Scientist: What surface does this nanobody cover on its target, a DUF2442 domain-containing protein from an unclassified Flavobacterium?

Colleague: It lies across strands and loops near the end of the chain and reaches the neighbouring helices. The structures and binding outcomes are all computational estimates, and none has been measured.

Scientist: Here is the target sequence: MLLKVNKILGISAFAVLCEMNNGAKRKIEILPLLTNHKHLKGIEKLKIKSVFNQVSIGLMGELYWKNIIISKSAEILDYDISPEFIYYNGVPID

And the starting nanobody: QVQLVESGGRLVQTGGSLRLSCAASGDTDRILVDGWFRQAPGKEREFVAAIDVDNGDTYYADSVAGRFTISRDNAKNTVALQMNSLKPEDTAIYYCAAIVDIGNEGLKKYWGQGTQVTVSS

In silico complex, binder last:
Amino acid sequence: MLLKVNKILGISAFAVLCEMNNGAKRKIEILPLLTNHKHLKGIEKLKIKSVFNQVSIGLMGELYWKNIIISKSAEILDYDISPEFIYYNGVPID
Amino acid sequence: QVQLVESGGRLVQTGGSLRLSCAASGDTDRILVDGWFRQAPGKEREFVAAIDVDNGDTYYADSVAGRFTISRDNAKNTVALQMNSLKPEDTAIYYCAAIVDIGNEGLKKYWGQGTQVTVSS
């Protein structure tokens, strides 16, 4: 079974509470991840709460924020986090 | 909103040089990246060059690297493309683009109307 985020249970500060399709529940803190990605043009927008709160579930079960990153070829991209990363690195809340 | 107006496109000979300019107006304080794209007849629009407004870093398509130079005058909100060693395959409509921070909805790309560059043999 491919792991997917099934449902966003809530947003607390800069963390997303997720229910996975295998029944697991995870809290994934986002701000620490941004430290490793500070070179991505646009990433700082995720520190704005109203932008952060627009997180969605993508077609492949990922978490994503729309229209955040600018590529080196001047293309607008989403910022996303894989279901596997959320499951293995998020804090269990179940 | 941002409006972009290109100028400078014309007919030039192979090996020649040309400078394009793009003037931005409107919400120009929110422009994060300016760029140039081009579209030749029968082809998709392709990336040419980009400049990061904040730090001045520049990026180029492989096909133009070393021949074209993008620059920006932040005070005037104008971006330029200096094109040297022009080839017939550089013939295209050149479009200015700006990527703009539109607040809660993220980013949006705006386009100019285009300016024709023709490089003759």

Colleague: Numbering runs sequentially along each chain, without an antibody scheme. Every mutation is in the binder and is judged against the baseline, the best design up to that point.

Scientist: Should I expect N104P, in CDR3, to leave binding intact or change it?

Colleague: It is predicted to leave it intact. Asn104 hydrogen-bonds to the target's Ser50 and makes a backbone hydrogen bond with Gln54, whereas proline simply rests against Ser50. Those bonds seem replaceable, but with no gain the baseline stands.

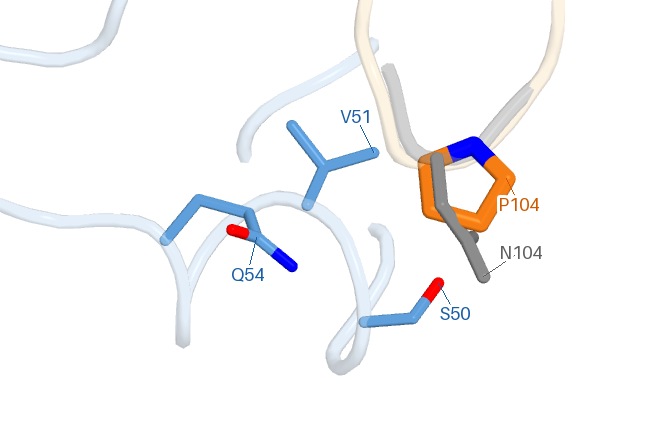
N104P beside target Ser50, Val51 and Gln54, with the old side chain gray, the new one orange and target residues blue. Dashes in these pictures mark polar contacts in a single prediction; some don't hold up in repeat predictions, and the text doesn't count them.

Scientist: Is binding diminished with L107M, also in CDR3?

Colleague: Yes, the prediction is weaker. Leu107 touches the target's Asn67, Ile68, Ile70 and Ile76, and its backbone hydrogen-bonds to that of Asn67. Methionine keeps the isoleucines and adds Ile69, but loses Asn67. Branched leucine may seat the loop better for that backbone pairing.

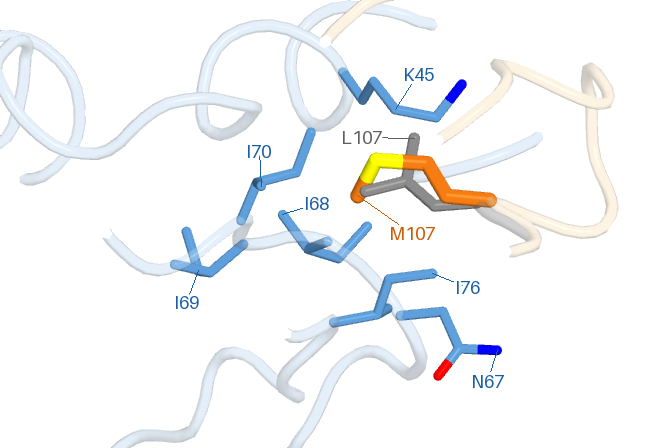
L107M among target Asn67, Ile68, Ile69, Ile70 and Ile76.

Scientist: Does D101F, in the same loop, make the binder less effective?

Colleague: No, it is predicted to be more effective. Asp101 forms a salt bridge with the target's Lys45, while phenylalanine lies against Lys45, Ile48 and Val51. The binder's Leu107 also gains Ile69, though Gly103 and Asn104 lose their backbone hydrogen bonds with the target. Covering nonpolar surface probably outweighs an ion pair that competes with water. This becomes the baseline.

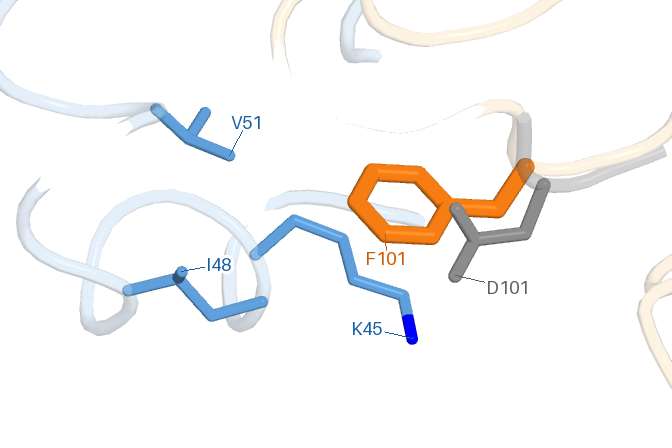
D101F with target Lys45, Ile48 and Val51.

Scientist: With L32R in CDR1, would you call the binder stronger or weaker?

Colleague: Neither; it is computed to be comparable. Arginine keeps leucine's contact with the target's Ile70, but brings positive charge close to Lys41 and Lys45. Its flexibility may soften the repulsion. Leucine stays.

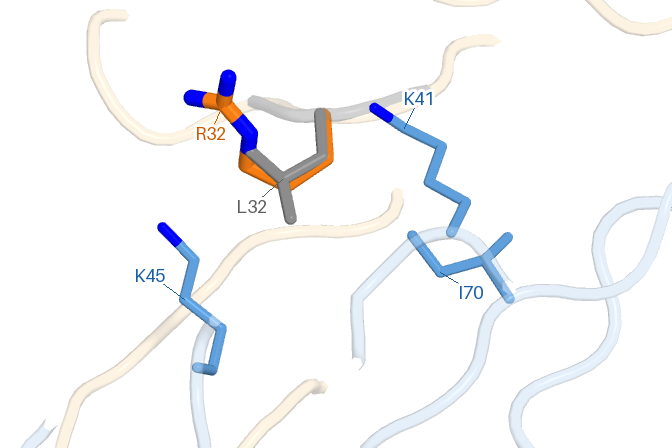
L32R near target Lys41, Lys45 and Ile70.

Scientist: Would D52G, in CDR2, compromise the hold on the target?

Colleague: Unlikely; the modelled hold stays about the same. Asp52 lies against the target's Lys41 and forms a salt bridge with it, whereas glycine hardly reaches it. The binder's Asn55 gains a hydrogen bond to that lysine, which may compensate. The baseline is unchanged.

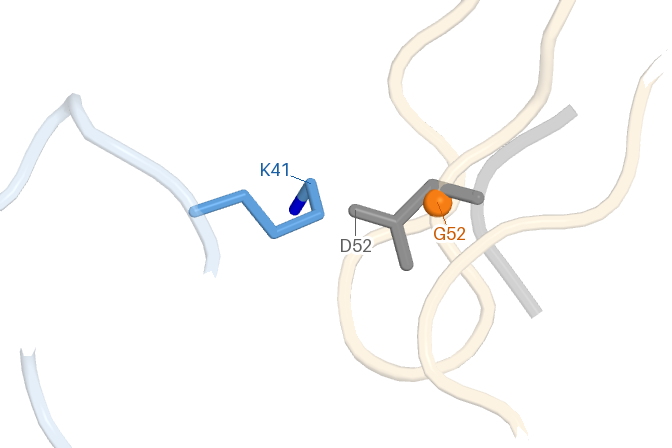
D52G next to target Lys41.

Scientist: After Y59Q, also in CDR2, how well does it bind?

Colleague: About as well as before, by prediction. Tyrosine and glutamine both lean on the target's Lys72, so that loop contact apparently needs no aromatic ring. Tyrosine is retained.

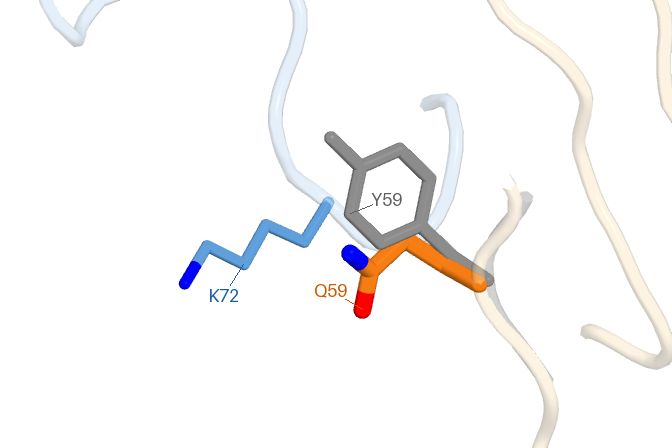
Y59Q beside target Lys72.

Scientist: Should I expect I99L, in CDR3, to change binding?

Colleague: No real change is predicted. Both isomers cover the target's Ile70, Ala74 and Ile76, and the binder's Asn104 picks up contact with Gln54. Either branching pattern seems to suit this nonpolar patch, and isoleucine stays.

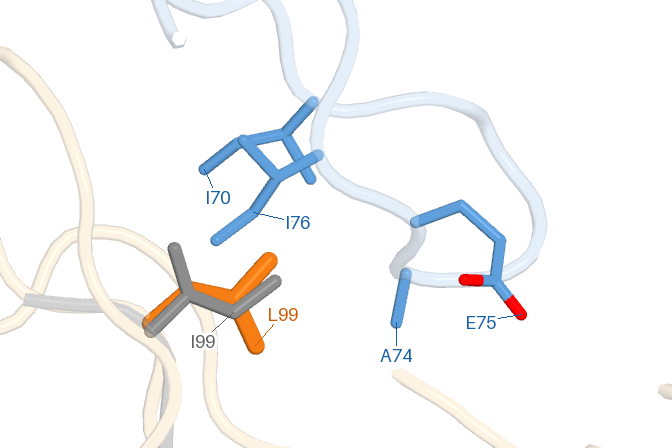
I99L against target Ile70, Ala74, Glu75 and Ile76.

Scientist: Back in CDR1, is binding diminished with L32V?

Colleague: No, computed binding is about level. Leucine sits against the target's Ile70, while the shorter valine only grazes Ile70 and Lys41, and the binder's Leu107 loses Ile69. Those contacts seem to contribute little. The mutation is not adopted.

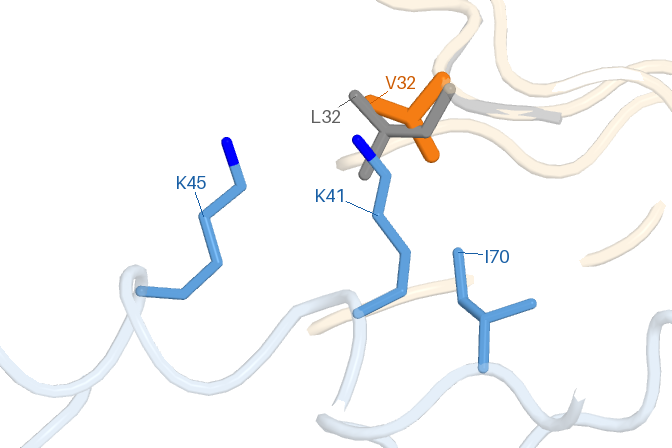
L32V near target Lys41, Lys45 and Ile70.

Scientist: Does G103Y, in CDR3, make the binder less effective?

Colleague: Yes, it is predicted to. Gly103 only brushes the target's Val51, and tyrosine makes a new contact with Ile48. That gain doesn't explain the decline; perhaps the loop needs backbone angles that glycine adopts most easily.

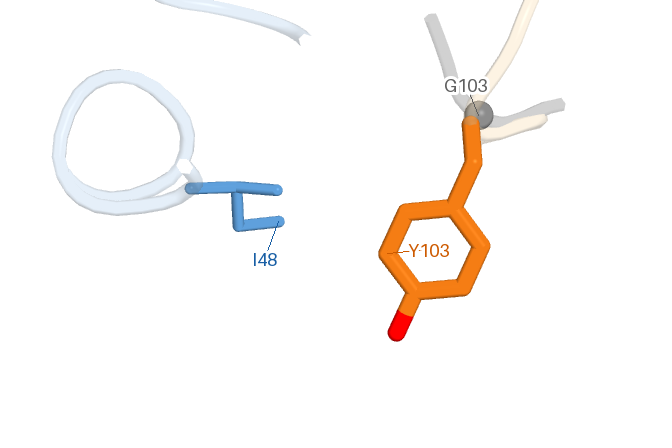
G103Y beside target Ile48.

Scientist: And would G103P give a stronger or weaker binder?

Colleague: Weaker, in the prediction. Glycine's light touch on the target's Val51 gives way to no lasting contact. With both a bulky and a rigid replacement faring poorly, backbone freedom is a plausible reason to keep glycine.

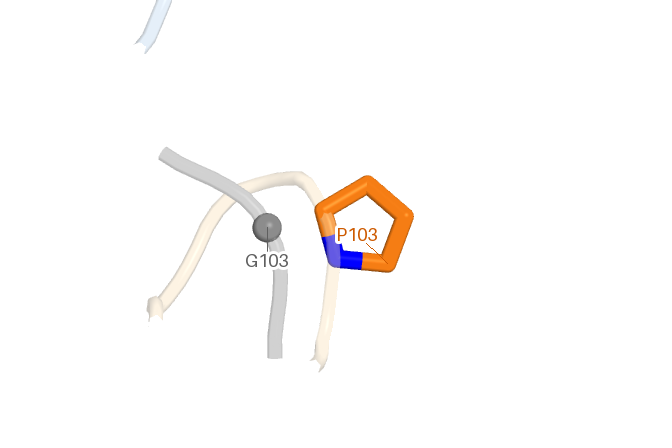
G103P, with no target residue close enough to be drawn.

Scientist: Would Y59D, in CDR2, loosen the hold?

Colleague: Unlikely; the hold is expected to stay similar. Aspartate touches the target's Lys72 as tyrosine does, but forms no salt bridge, and the binder's Asp54 loses its own with Lys41. An acid near a lysine doesn't guarantee a gain, and the baseline stands.

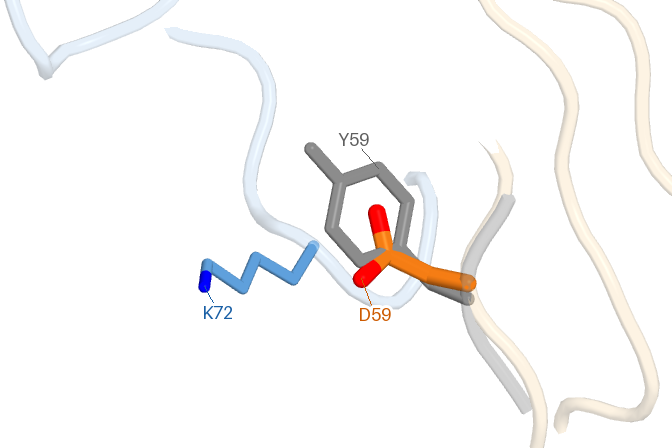
Y59D beside target Lys72.

Scientist: After D54E, in the same loop, how well does it bind?

Colleague: Much as before, the modelling suggests. Both acids form a salt bridge with the target's Lys41, whose flexible side chain can presumably accommodate the extra length. Aspartate stays.

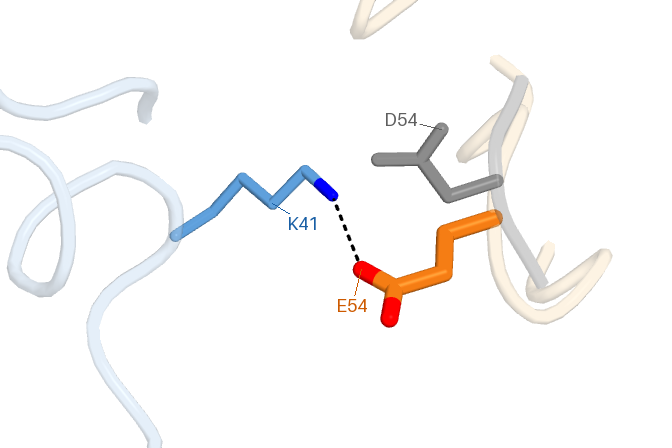
D54E with target Lys41.

Scientist: Should I expect K108I, in CDR3, to leave binding intact?

Colleague: No, it is predicted to change it for the worse. Lysine and isoleucine each only skim the target's Ile76, and the binder's Asn104 even regains its backbone hydrogen bond with Gln54. The contacts don't account for this result. Lysine remains.

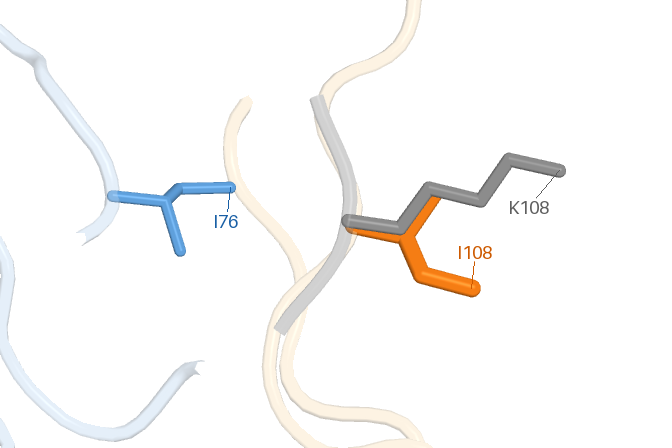
K108I near target Ile76.

Scientist: Is binding diminished with L107R?

Colleague: Yes, predicted binding falls sharply. Leu107 pairs with the backbone of the target's Asn67 and nestles among Ile68, Ile69, Ile70 and Ile76. With arginine, no reliable bound arrangement emerges, so its contacts are unknown. Burying a long, charged side chain among isoleucines would probably be costly.

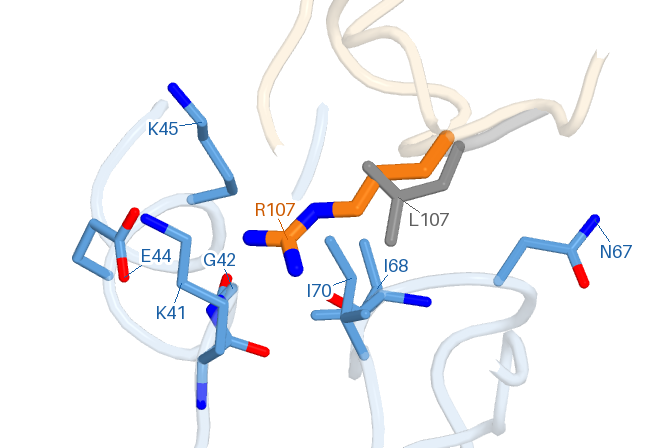
L107R laid onto the baseline's pose, near target Lys41, Lys45, Asn67, Ile68 and Ile70.

Scientist: Does N104F make the binder less effective?

Colleague: No, more effective by prediction. In the baseline, Asn104 touches and hydrogen-bonds to the target's Ser50. Phenylalanine gives up the bond and lies against both Ser50 and Gln54. Proline, touching only Ser50, brought no gain earlier, so broader coverage of this helical surface may be what helps. The baseline now carries D101F+N104F.

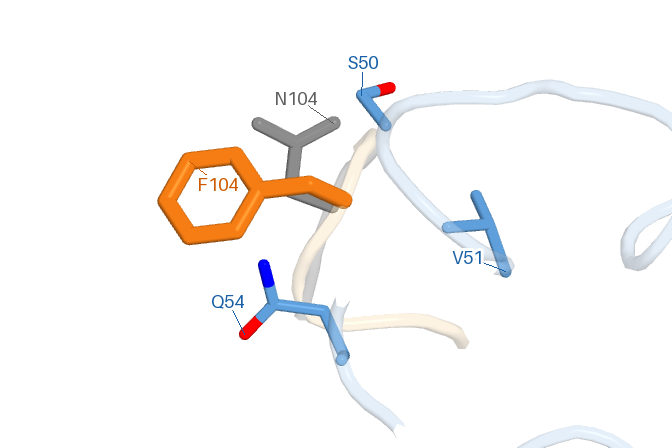
N104F against target Ser50, Val51 and Gln54.

Scientist: With I99F, is the binder stronger or weaker?

Colleague: It is computed to be weaker. The ring touches the same target residues as isoleucine: Ile70, Ala74 and Ile76. The binder's framework Phe47 gains contact with Ala74, but its Lys109 loses a hydrogen bond to that alanine's backbone. Since leucine was tolerated, the ring may simply be too bulky. Isoleucine stays.

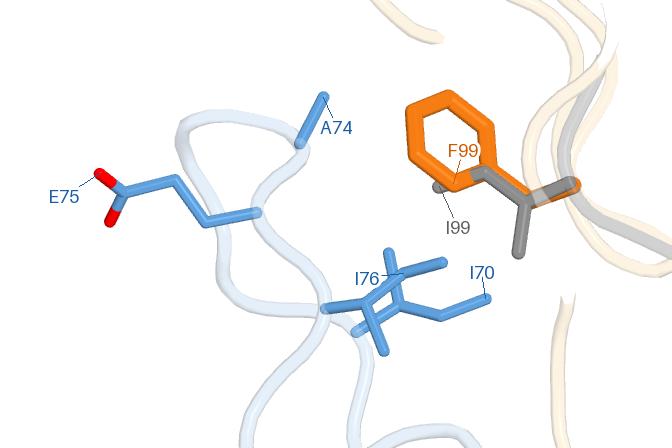
I99F against target Ile70, Ala74, Glu75 and Ile76.

Scientist: Would G106L, in CDR3, compromise the hold?

Colleague: Yes, severely, according to the prediction. Gly106 makes only glancing contact with the target's Asn67 and Ile68. Leucine presses on Val51 and Asn67, but the binder's Phe104 loses Gln54, and its Leu32 loses a contact the baseline has with Lys45. The added bulk may displace the loop.

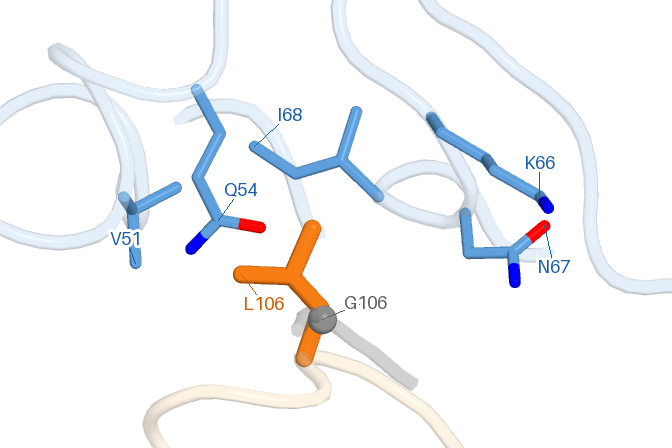
G106L among target Val51, Gln54, Lys66, Asn67 and Ile68.

Scientist: After G106Y, how well does it bind?

Colleague: Far less well than the baseline, by prediction. Unlike glycine, tyrosine touches the target's Val51 and Gln54 and hydrogen-bonds to the latter, yet the binder's Leu32 and Phe104 lose the same contacts again. New contacts here seem to come at the expense of the wider fit, so glycine stays.

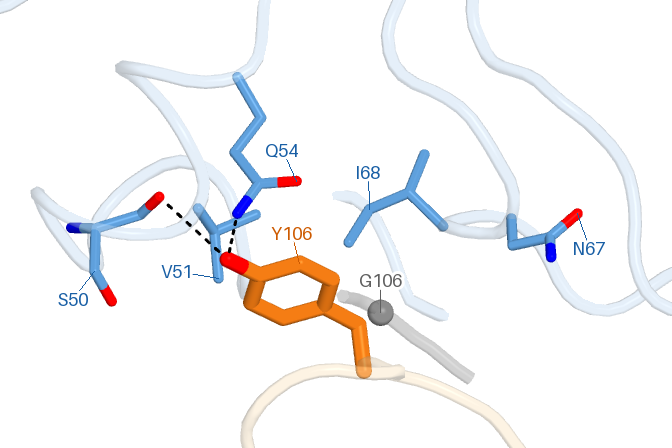
G106Y among target Ser50, Val51, Gln54, Asn67 and Ile68.

Scientist: Should I expect F101L to change binding?

Colleague: Yes, it is predicted to be much worse. Phenylalanine spans the target's Lys45, Ile48 and Val51, whereas leucine holds no consistent contact. The binder's Val33 gains Ala74, but Leu32 loses Lys45, Phe104 loses Gln54, and Leu107 loses its backbone bond with Asn67. Being nonpolar is apparently not enough; the ring's reach may steady the whole loop.

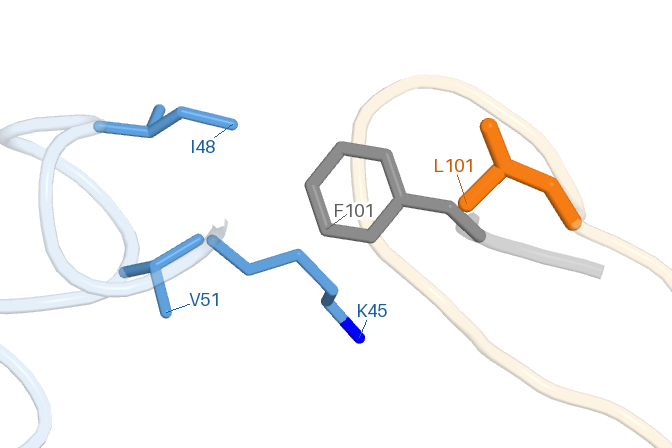
F101L with target Lys45, Ile48 and Val51.

Scientist: Which design is best overall?

Colleague: D101F+N104F, which has a confidently modelled interface and is predicted to bind far better than the starting nanobody. Its sequence is: QVQLVESGGRLVQTGGSLRLSCAASGDTDRILVDGWFRQAPGKEREFVAAIDVDNGDTYYADSVAGRFTISRDNAKNTVALQMNSLKPEDTAIYYCAAIVFIGFEGLKKYWGQGTQVTVSS

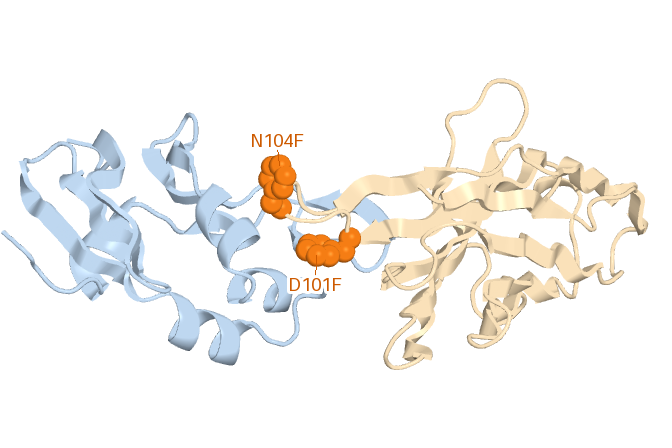
The final complex, with the target pale blue, the binder pale orange and the side chains that differ from the start as orange spheres.

Scientist: So what does this target want from a binder?

Colleague: The predictions favor nonpolar side chains of the right shape, mainly in CDR3. On the target's strands, that means binder Leu107 among the isoleucines, with its backbone bonded to Asn67, and isoleucine or leucine at 99 over Ile70, Ala74 and Ile76. On the helical side, they favor phenylalanine at 101 across target Lys45, Ile48 and Val51, and at 104 against Ser50 and Gln54. They also favor keeping the binder's Gly103, Gly106 and Lys108, although these have little direct contact.

Binder positions 32, 52, 54 and 59 tolerate the single changes tried, without improving. The predictions argue against arginine or methionine at 107, phenylalanine at 99, leucine at 101, and replacing either glycine for the sake of extra contacts.